The target is an SDR family NAD(P)-dependent oxidoreductase from Streptomyces.

Target sequence: MCRPLHRCDHRPQPRIVNVGSAATRIANPVQIGYTVSKAALAALGPSLANELGRRGITVNTVEPGVVQTDLIGDYATVPEAVAALESITALGRMGQPEDVADVVGFLAGPQGRWVTGQTIDVSGGTYLGPLIPE

Starting binder: SDDDPNEIKVLVTELDLDDDGNVVIIKYVVIVDSKGVTIFPQVVRVPAGEFTVDVLLNSKLDALENPENVDEDAPDPPAFLQ

All structures and outcomes here come from computational prediction, and none has been measured.

## Trial 1: L56N

Q: Is L56N positive, negative or null for affinity?

A: Strongly negative, the prediction says. L56, in the binder's helix, rests against target L44 and L48. With asparagine there, the binder cannot be placed reliably. A polar amide probably suits these two leucines poorly. The starting design remains the parent.

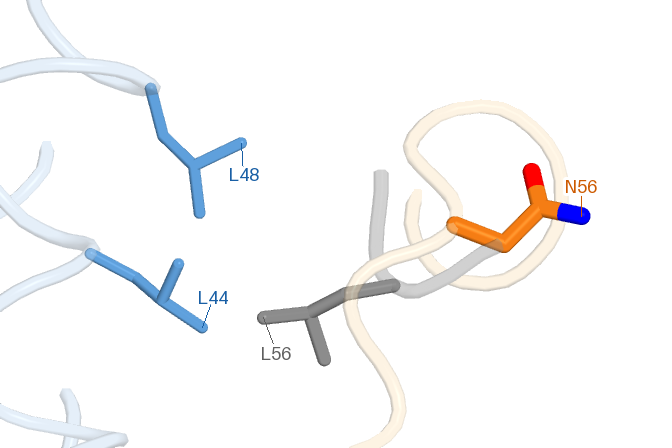
L56N beside target L44 and L48, with the old side chain gray, the new one orange and target residues blue. Dashes in these pictures mark polar contacts in a single prediction; the description keeps to bonds found in a majority of the models.

## Trial 2: V53R

Q: Imagine a binder that differs from the parent only by V53R. How would its affinity compare?

A: Higher, by prediction. In the binder's helix, V53 only grazes target L44 and L48. Arginine lies against L48, hydrogen-bonds to the side chain and backbone of S47, and forms a salt bridge with E51, which binder L57 stops touching. Its long stem and charged tip seem to suit this boundary between nonpolar and polar surface. V53R is carried forward.

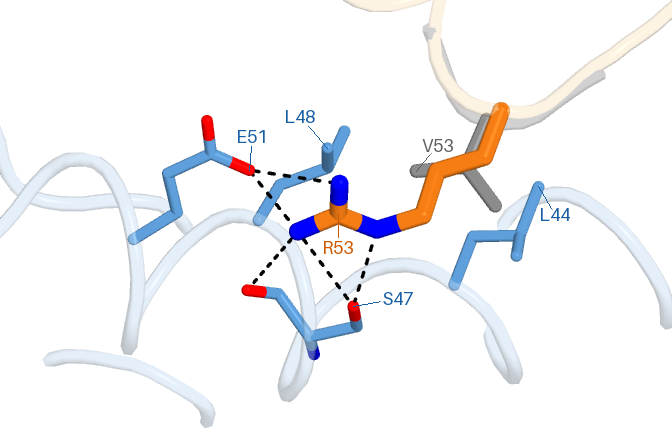
V53R with target L44, S47, L48 and E51.

## Trial 3: V10I/L17F/K60R

Q: Is binding worse or better with V10I/L17F/K60R?

A: Much worse, as modelled. On the binder's first strand, I10 keeps target A108 but loses R15 and V17, while F17 settles against S37. In the helix, R60 retains lysine's hydrogen bond to target N18 but leaves I16 and L48. Binder I8 and K9 also lose packing, so the strand may sit less well, though no single change can be blamed. The parent stays.

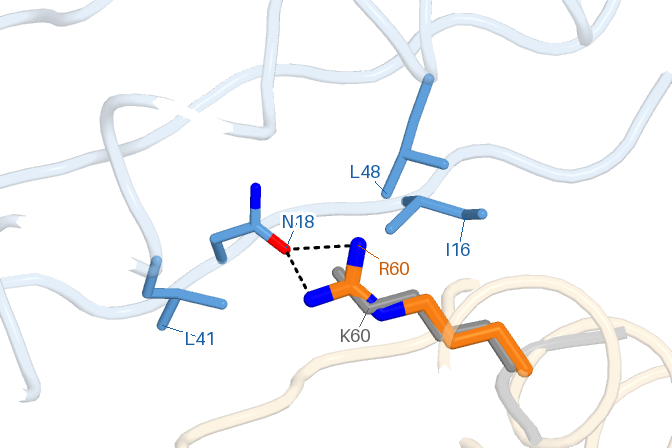
K60R with target I16, N18, L41 and L48.

## Trial 4: T13V/R53F

Q: Is T13V/R53F harmful or helpful?

A: Harmful, in the prediction. V13 preserves the strand's backbone hydrogen bonds to target V17 and V19 but loses threonine's contact with N18. F53 covers target S47, L48 and E51 without arginine's hydrogen bonds or salt bridge. Both changes remove polar groups beside polar partners, and either could account for the decline. Neither is kept.

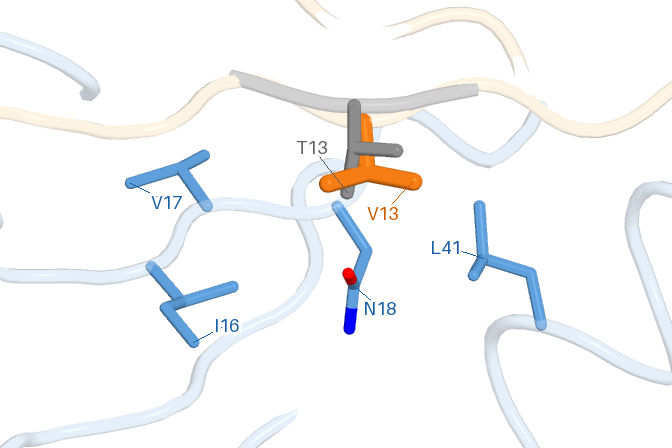
T13V with target I16, V17, N18 and L41.

## Trial 5: L11R/K60R

Q: Quick question: does L11R/K60R make the binder bind better?

A: No, predicted binding is far worse, with no dependable placement of the binder. In the parent, strand residue L11 pairs with the backbone of target R15 and V17, and both it and helix residue K60 touch target I16. Two bulky, charged tips may be hard to fit around that isoleucine. The pair is dropped.

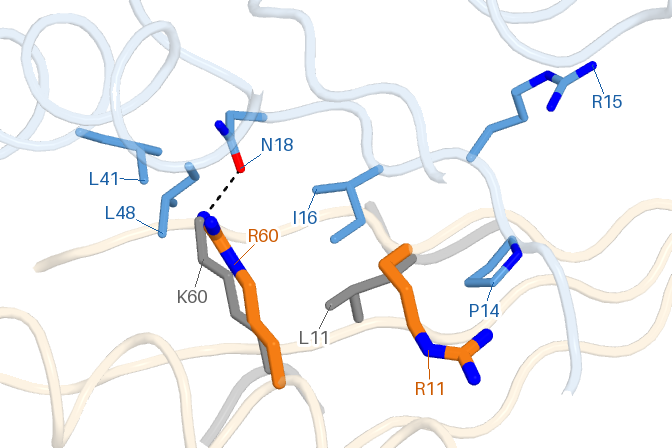
L11R/K60R with target P14, R15, I16, N18, L41 and L48.

## Trial 6: L15N/R53M/F80M

Q: Could you check whether L15N/R53M/F80M gives the target a stronger partner than the parent?

A: It gives a weaker one, as computed. Strand residue N15 still touches target L41, now with a polar group. M53 lies along target L44, S47 and L48 but gives up arginine's polar bonds. In the binder's tail, M80 keeps target V19, P97, V100 and A101 but misses V104, which the phenyl ring reaches. Any of these could contribute, and the parent stands.

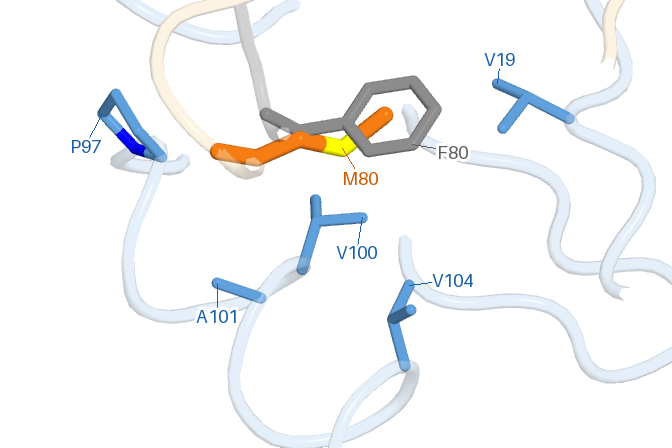
F80M with target V19, P97, V100, A101 and V104.

## Trial 7: E7Y/E14W

Q: How does E7Y/E14W rate for affinity: positive, negative or null?

A: Null, most likely, as predicted binding hardly moves. Y7, in the loop before the first strand, gains packing against target P12. W14, on the strand, keeps target V19 but loses glutamate's salt bridge to K38. The effects may cancel, or both may be small, so that bridge appears dispensable here. The parent is retained.

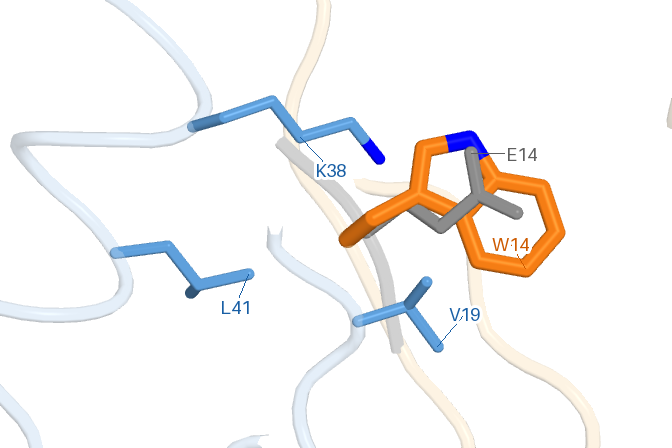
E14W with target V19, K38 and L41.

## Trial 8: T13L/R53L/L64W

Q: Suppose the parent carries T13L/R53L/L64W. How would affinity compare?

A: Predicted affinity is far lower, and the binding arrangement becomes uncertain. The leucines remove the binder's hydroxyl beside target N18 and its charge beside E51. Tryptophan adds bulk where helix residue L64 meets target P14 and I16. Crowding and lost polar bonds are both plausible causes. All three changes are discarded.

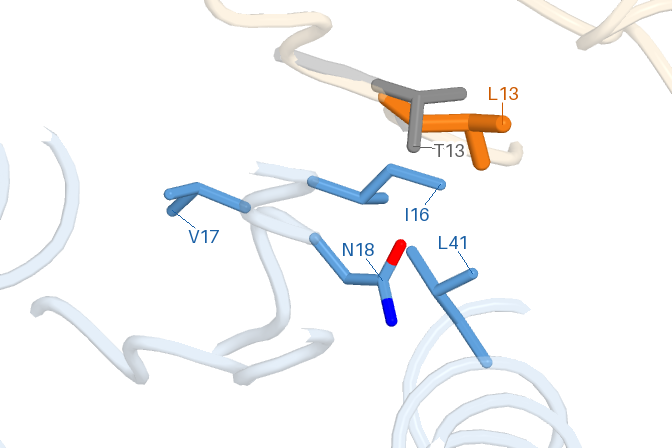
T13L with target I16, V17, N18 and L41.

## Trial 9: E7R/R53A

Q: Does E7R/R53A make binding worse or better?

A: Far worse, according to the prediction. A53 merely brushes target L44, losing arginine's contacts with S47, L48 and E51. Binder R7 makes little contact but brings a positive charge near target R11. Given trial 2, losing R53 probably matters, although charge repulsion may add to the cost. The parent is unchanged.

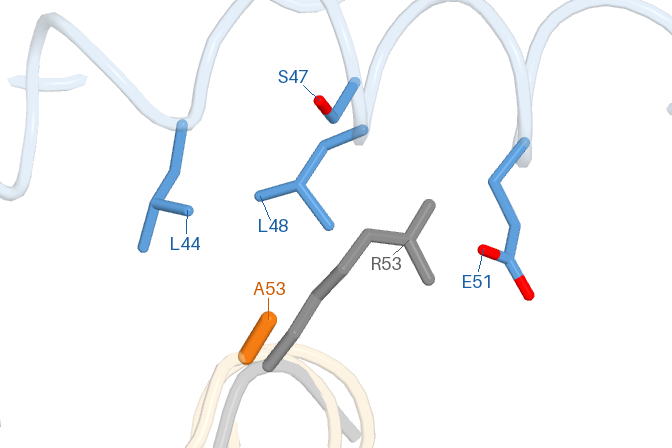
R53A with target L44, S47, L48 and E51.

## Trial 10: L64S/A79Y

Q: Does L64S/A79Y harm or help?

A: It is predicted to do great harm, leaving no trustworthy model of the complex. Serine removes most of the nonpolar side chain that covers target P14 and I16. Tyrosine puts a large ring where the tail's small A79 meets target P97. A gap at one site or crowding at the other could be responsible. Neither change survives.

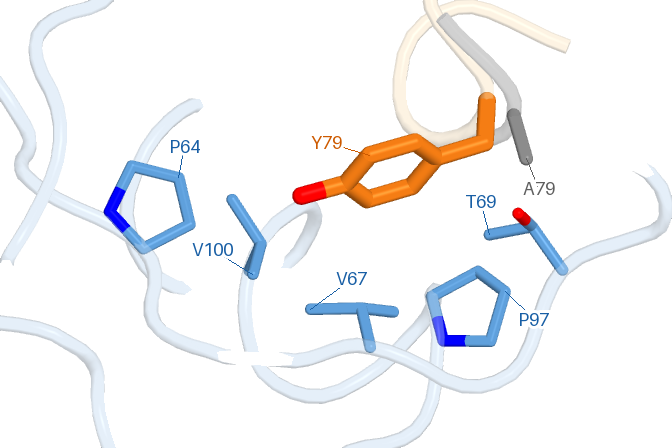
A79Y with target P64, V67, T69, P97 and V100.

## Trial 11: E7Y/E14P/L61K

Q: Briefly, does E7Y/E14P/L61K improve binding?

A: No, modelled binding falls sharply and the binder's position is unresolved. E7Y appears tolerated in trial 7, and helix residue L61 only skims target L52 and R55, though lysine could be repelled by that arginine. Proline is a natural suspect, since it lacks a backbone NH and could distort the strand beside target V19. The set is dropped.

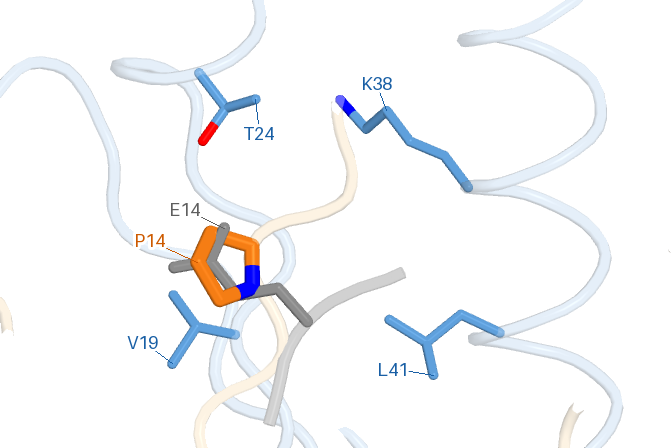
E14P with target V19, T24, K38 and L41.

## Trial 12: D3Q/L11Q/L56W

Q: Would D3Q/L11Q/L56W give the target a stronger partner?

A: No, a much weaker one is predicted. Near the binder's N-terminus, Q3 loses aspartate's salt bridge to target R11. Binder Q11 keeps the backbone pairing but no longer covers target I16. W56 reaches target L41 and L44, while binder R53 loses L48 and its bond to the S47 backbone, perhaps because the large ring shifts the helix. The parent stays.

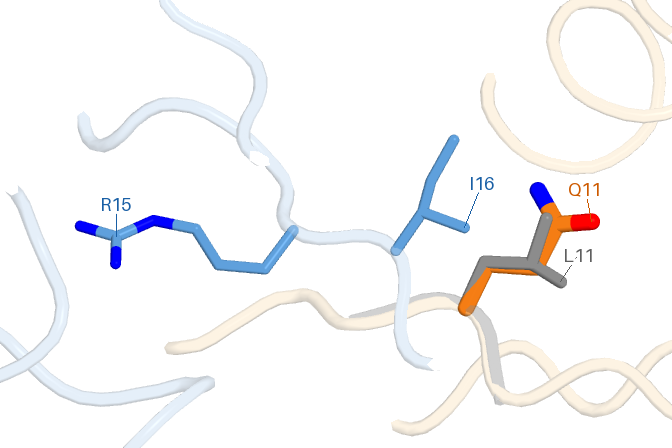
L11Q with target R15 and I16.

## Trial 13: K27A

Q: Would you rate K27A positive, negative or null for affinity?

A: Negative, as computed. Position 27 lies on the binder's second strand, and neither lysine nor alanine has a lasting contact with the target. The contacts do not explain this result, although alanine's low preference for strands might affect the binder's fold. K27 is kept.

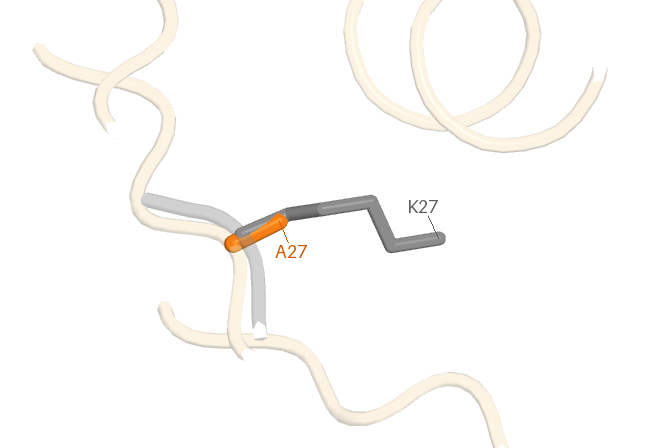
K27A, with no target residue near enough to be drawn.

## Trial 14: L64E/F80L

Q: Picture the parent with only L64E/F80L added. How would its affinity compare?

A: Far lower in the prediction, which finds no convincing placement. Glutamate brings a charge to the nonpolar target pair P14 and I16. Leucine offers less surface than F80 to the patch formed by target V19, P97, V100, A101 and V104. Two separate hydrophobic contacts may therefore weaken at once. The parent stands.

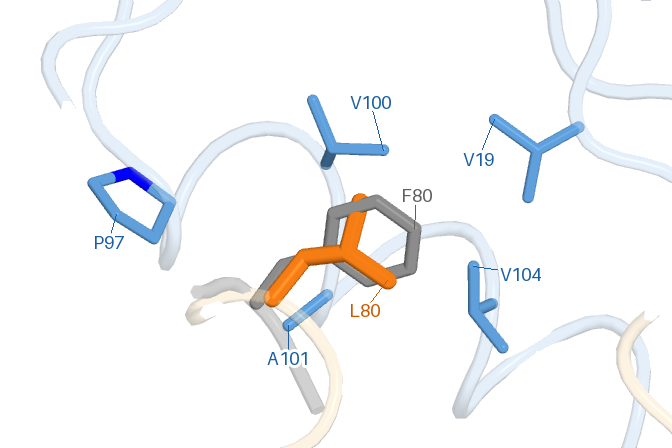
F80L with target V19, P97, V100, A101 and V104.

## Trial 15: L57Y/L64I

Q: With L57Y/L64I, is binding worse or better?

A: Predicted binding is much worse. Both changes lie in the binder's helix. Y57 keeps target L48 and L52 and adds E51, while I64 still meets P14 and I16. These contacts leave the drop unexplained, though tyrosine's bulk or isoleucine's branching near the backbone might fit poorly. Both leucines stay.

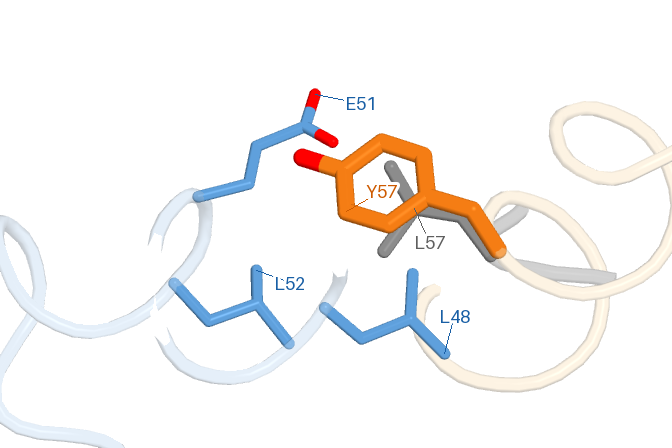
L57Y with target L48, E51 and L52.

## Trial 16: I8R/V10L

Q: Is I8R/V10L harmful or helpful for binding?

A: Helpful, as modelled. At the start of the binder's first strand, R8 trades target A108 for P12, despite approaching the like charge of R15. L10 keeps valine's partners, target R15, V17 and A108, and may fill that space better. Binder F51 and L56 also gain packing on target L44. The credit belongs to the pair, and this design becomes the parent.

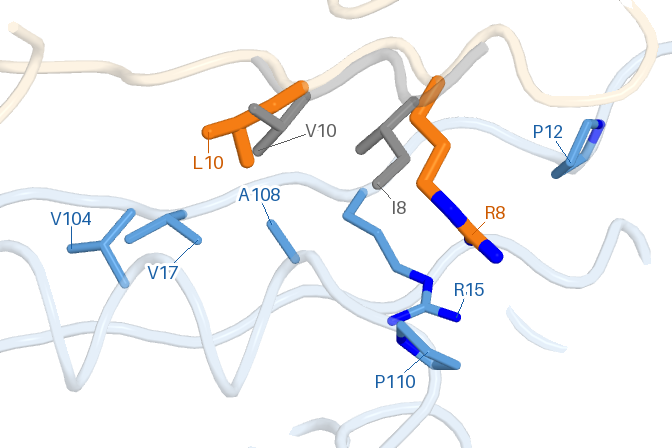
I8R/V10L with target P12, R15, V17, V104, A108 and P110.

## Trial 17: R8V/T13F/D16H

Q: In short, does R8V/T13F/D16H make the binder bind better?

A: No, it is expected to bind far worse. All three changes are on the first strand. V8 leaves target P12 for A108, F13 keeps the backbone pairing and adds N18 and L41, and H16 only brushes Y34, S37 and K38. Binder F51 and R53 lose target L44, so the added bulk may displace neighboring parts of the binder. The parent is retained.

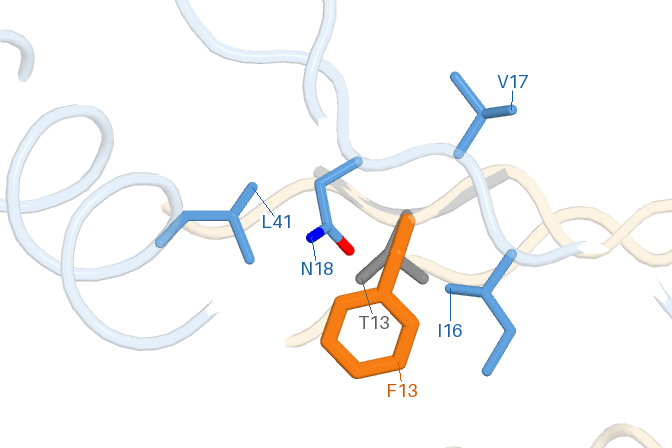
T13F with target I16, V17, N18 and L41.

## Trial 18: L11M/L15F/L56S

Q: Can you check whether L11M/L15F/L56S makes a stronger partner for the target?

A: It makes a far weaker one, by prediction. M11 preserves leucine's contacts. F15 still lies against target S37 and L41 but loses the backbone hydrogen bond to S37. S56 scarcely reaches target L44 and L48, and binder R53 loses L48. Trial 1 makes the polar residue at 56 a likely contributor. None of the changes is kept.

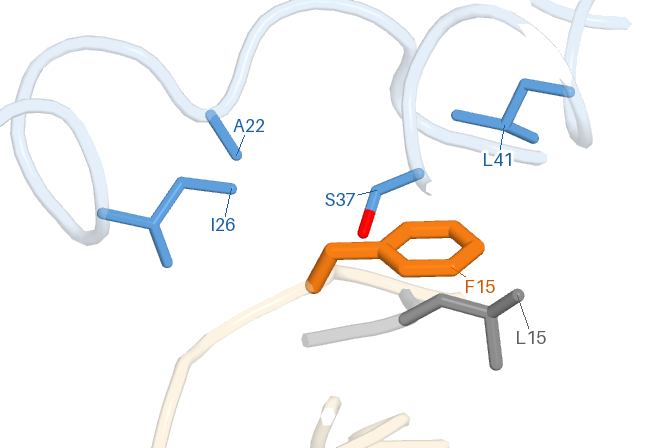
L15F with target A22, I26, S37 and L41.

## Trial 19: V32T/K60A/D71T

Q: Is V32T/K60A/D71T positive, negative or null for affinity?

A: Positive, the prediction says. Binder positions 32, on the second strand, and 71, in a loop, have no lasting target contact before or after. A60 only grazes target I16, giving up lysine's packing on I16 and L48 and its hydrogen bond to N18. Binder L57 regains target E51 as R53 leaves L48. These contacts do not account for the gain. Removing a charge from nonpolar surroundings might help, but the threonines could also act through the fold. All three changes are carried forward.

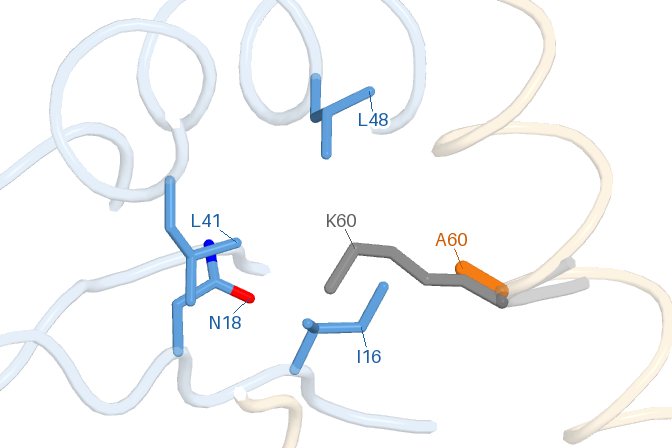
K60A with target I16, N18, L41 and L48.

## The resulting design

The best design combines I8R/V10L/V32T/V53R/K60A/D71T. Its modelled interface is confident, and it is predicted to bind far better than the starting binder.

Final binder: SDDDPNERKLLVTELDLDDDGNVVIIKYVVITDSKGVTIFPQVVRVPAGEFTRDVLLNSALDALENPENVTEDAPDPPAFLQ

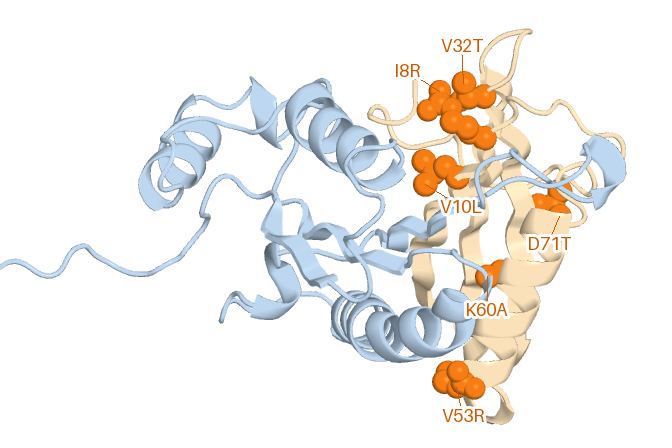
The whole final complex, with the target pale blue, the binder pale orange and side chains that differ from the start as orange spheres.

## What the predictions favor

The predictions favor a binder strand whose positions 9, 11 and 13 pair with the backbone of target R15, V17 and V19. Leucines at 10, 11 and 15 cover target V17 and A108, I16, and L41 respectively, and R8 accompanies L10 in an improved design. Small, polar threonine is preferred at 13, with every replacement appearing in a poorer combination. Position 14 appears able to forgo its salt bridge, but proline there is best avoided.

On the binder's helix, the favored residues are leucines at 56, 57 and 64, facing target L44, L48, L52, P14 and I16. Arginine at 53, bonding to target S47 and E51, is the one gain isolated to a single change. Alanine at 60 appears in the best design, while arginine there occurs only in much poorer ones. In the tail, a small A79 and an aromatic F80 suit the patch around target P97.

The clearest thing to avoid is a polar side chain at binder position 56. Combined changes also argue against polar residues at 11 and 64, any reshaping of L64, and the loss of R53. Extra contacts alone do not ensure better predicted binding, and K27 is worth keeping even though it has no steady contact with the target.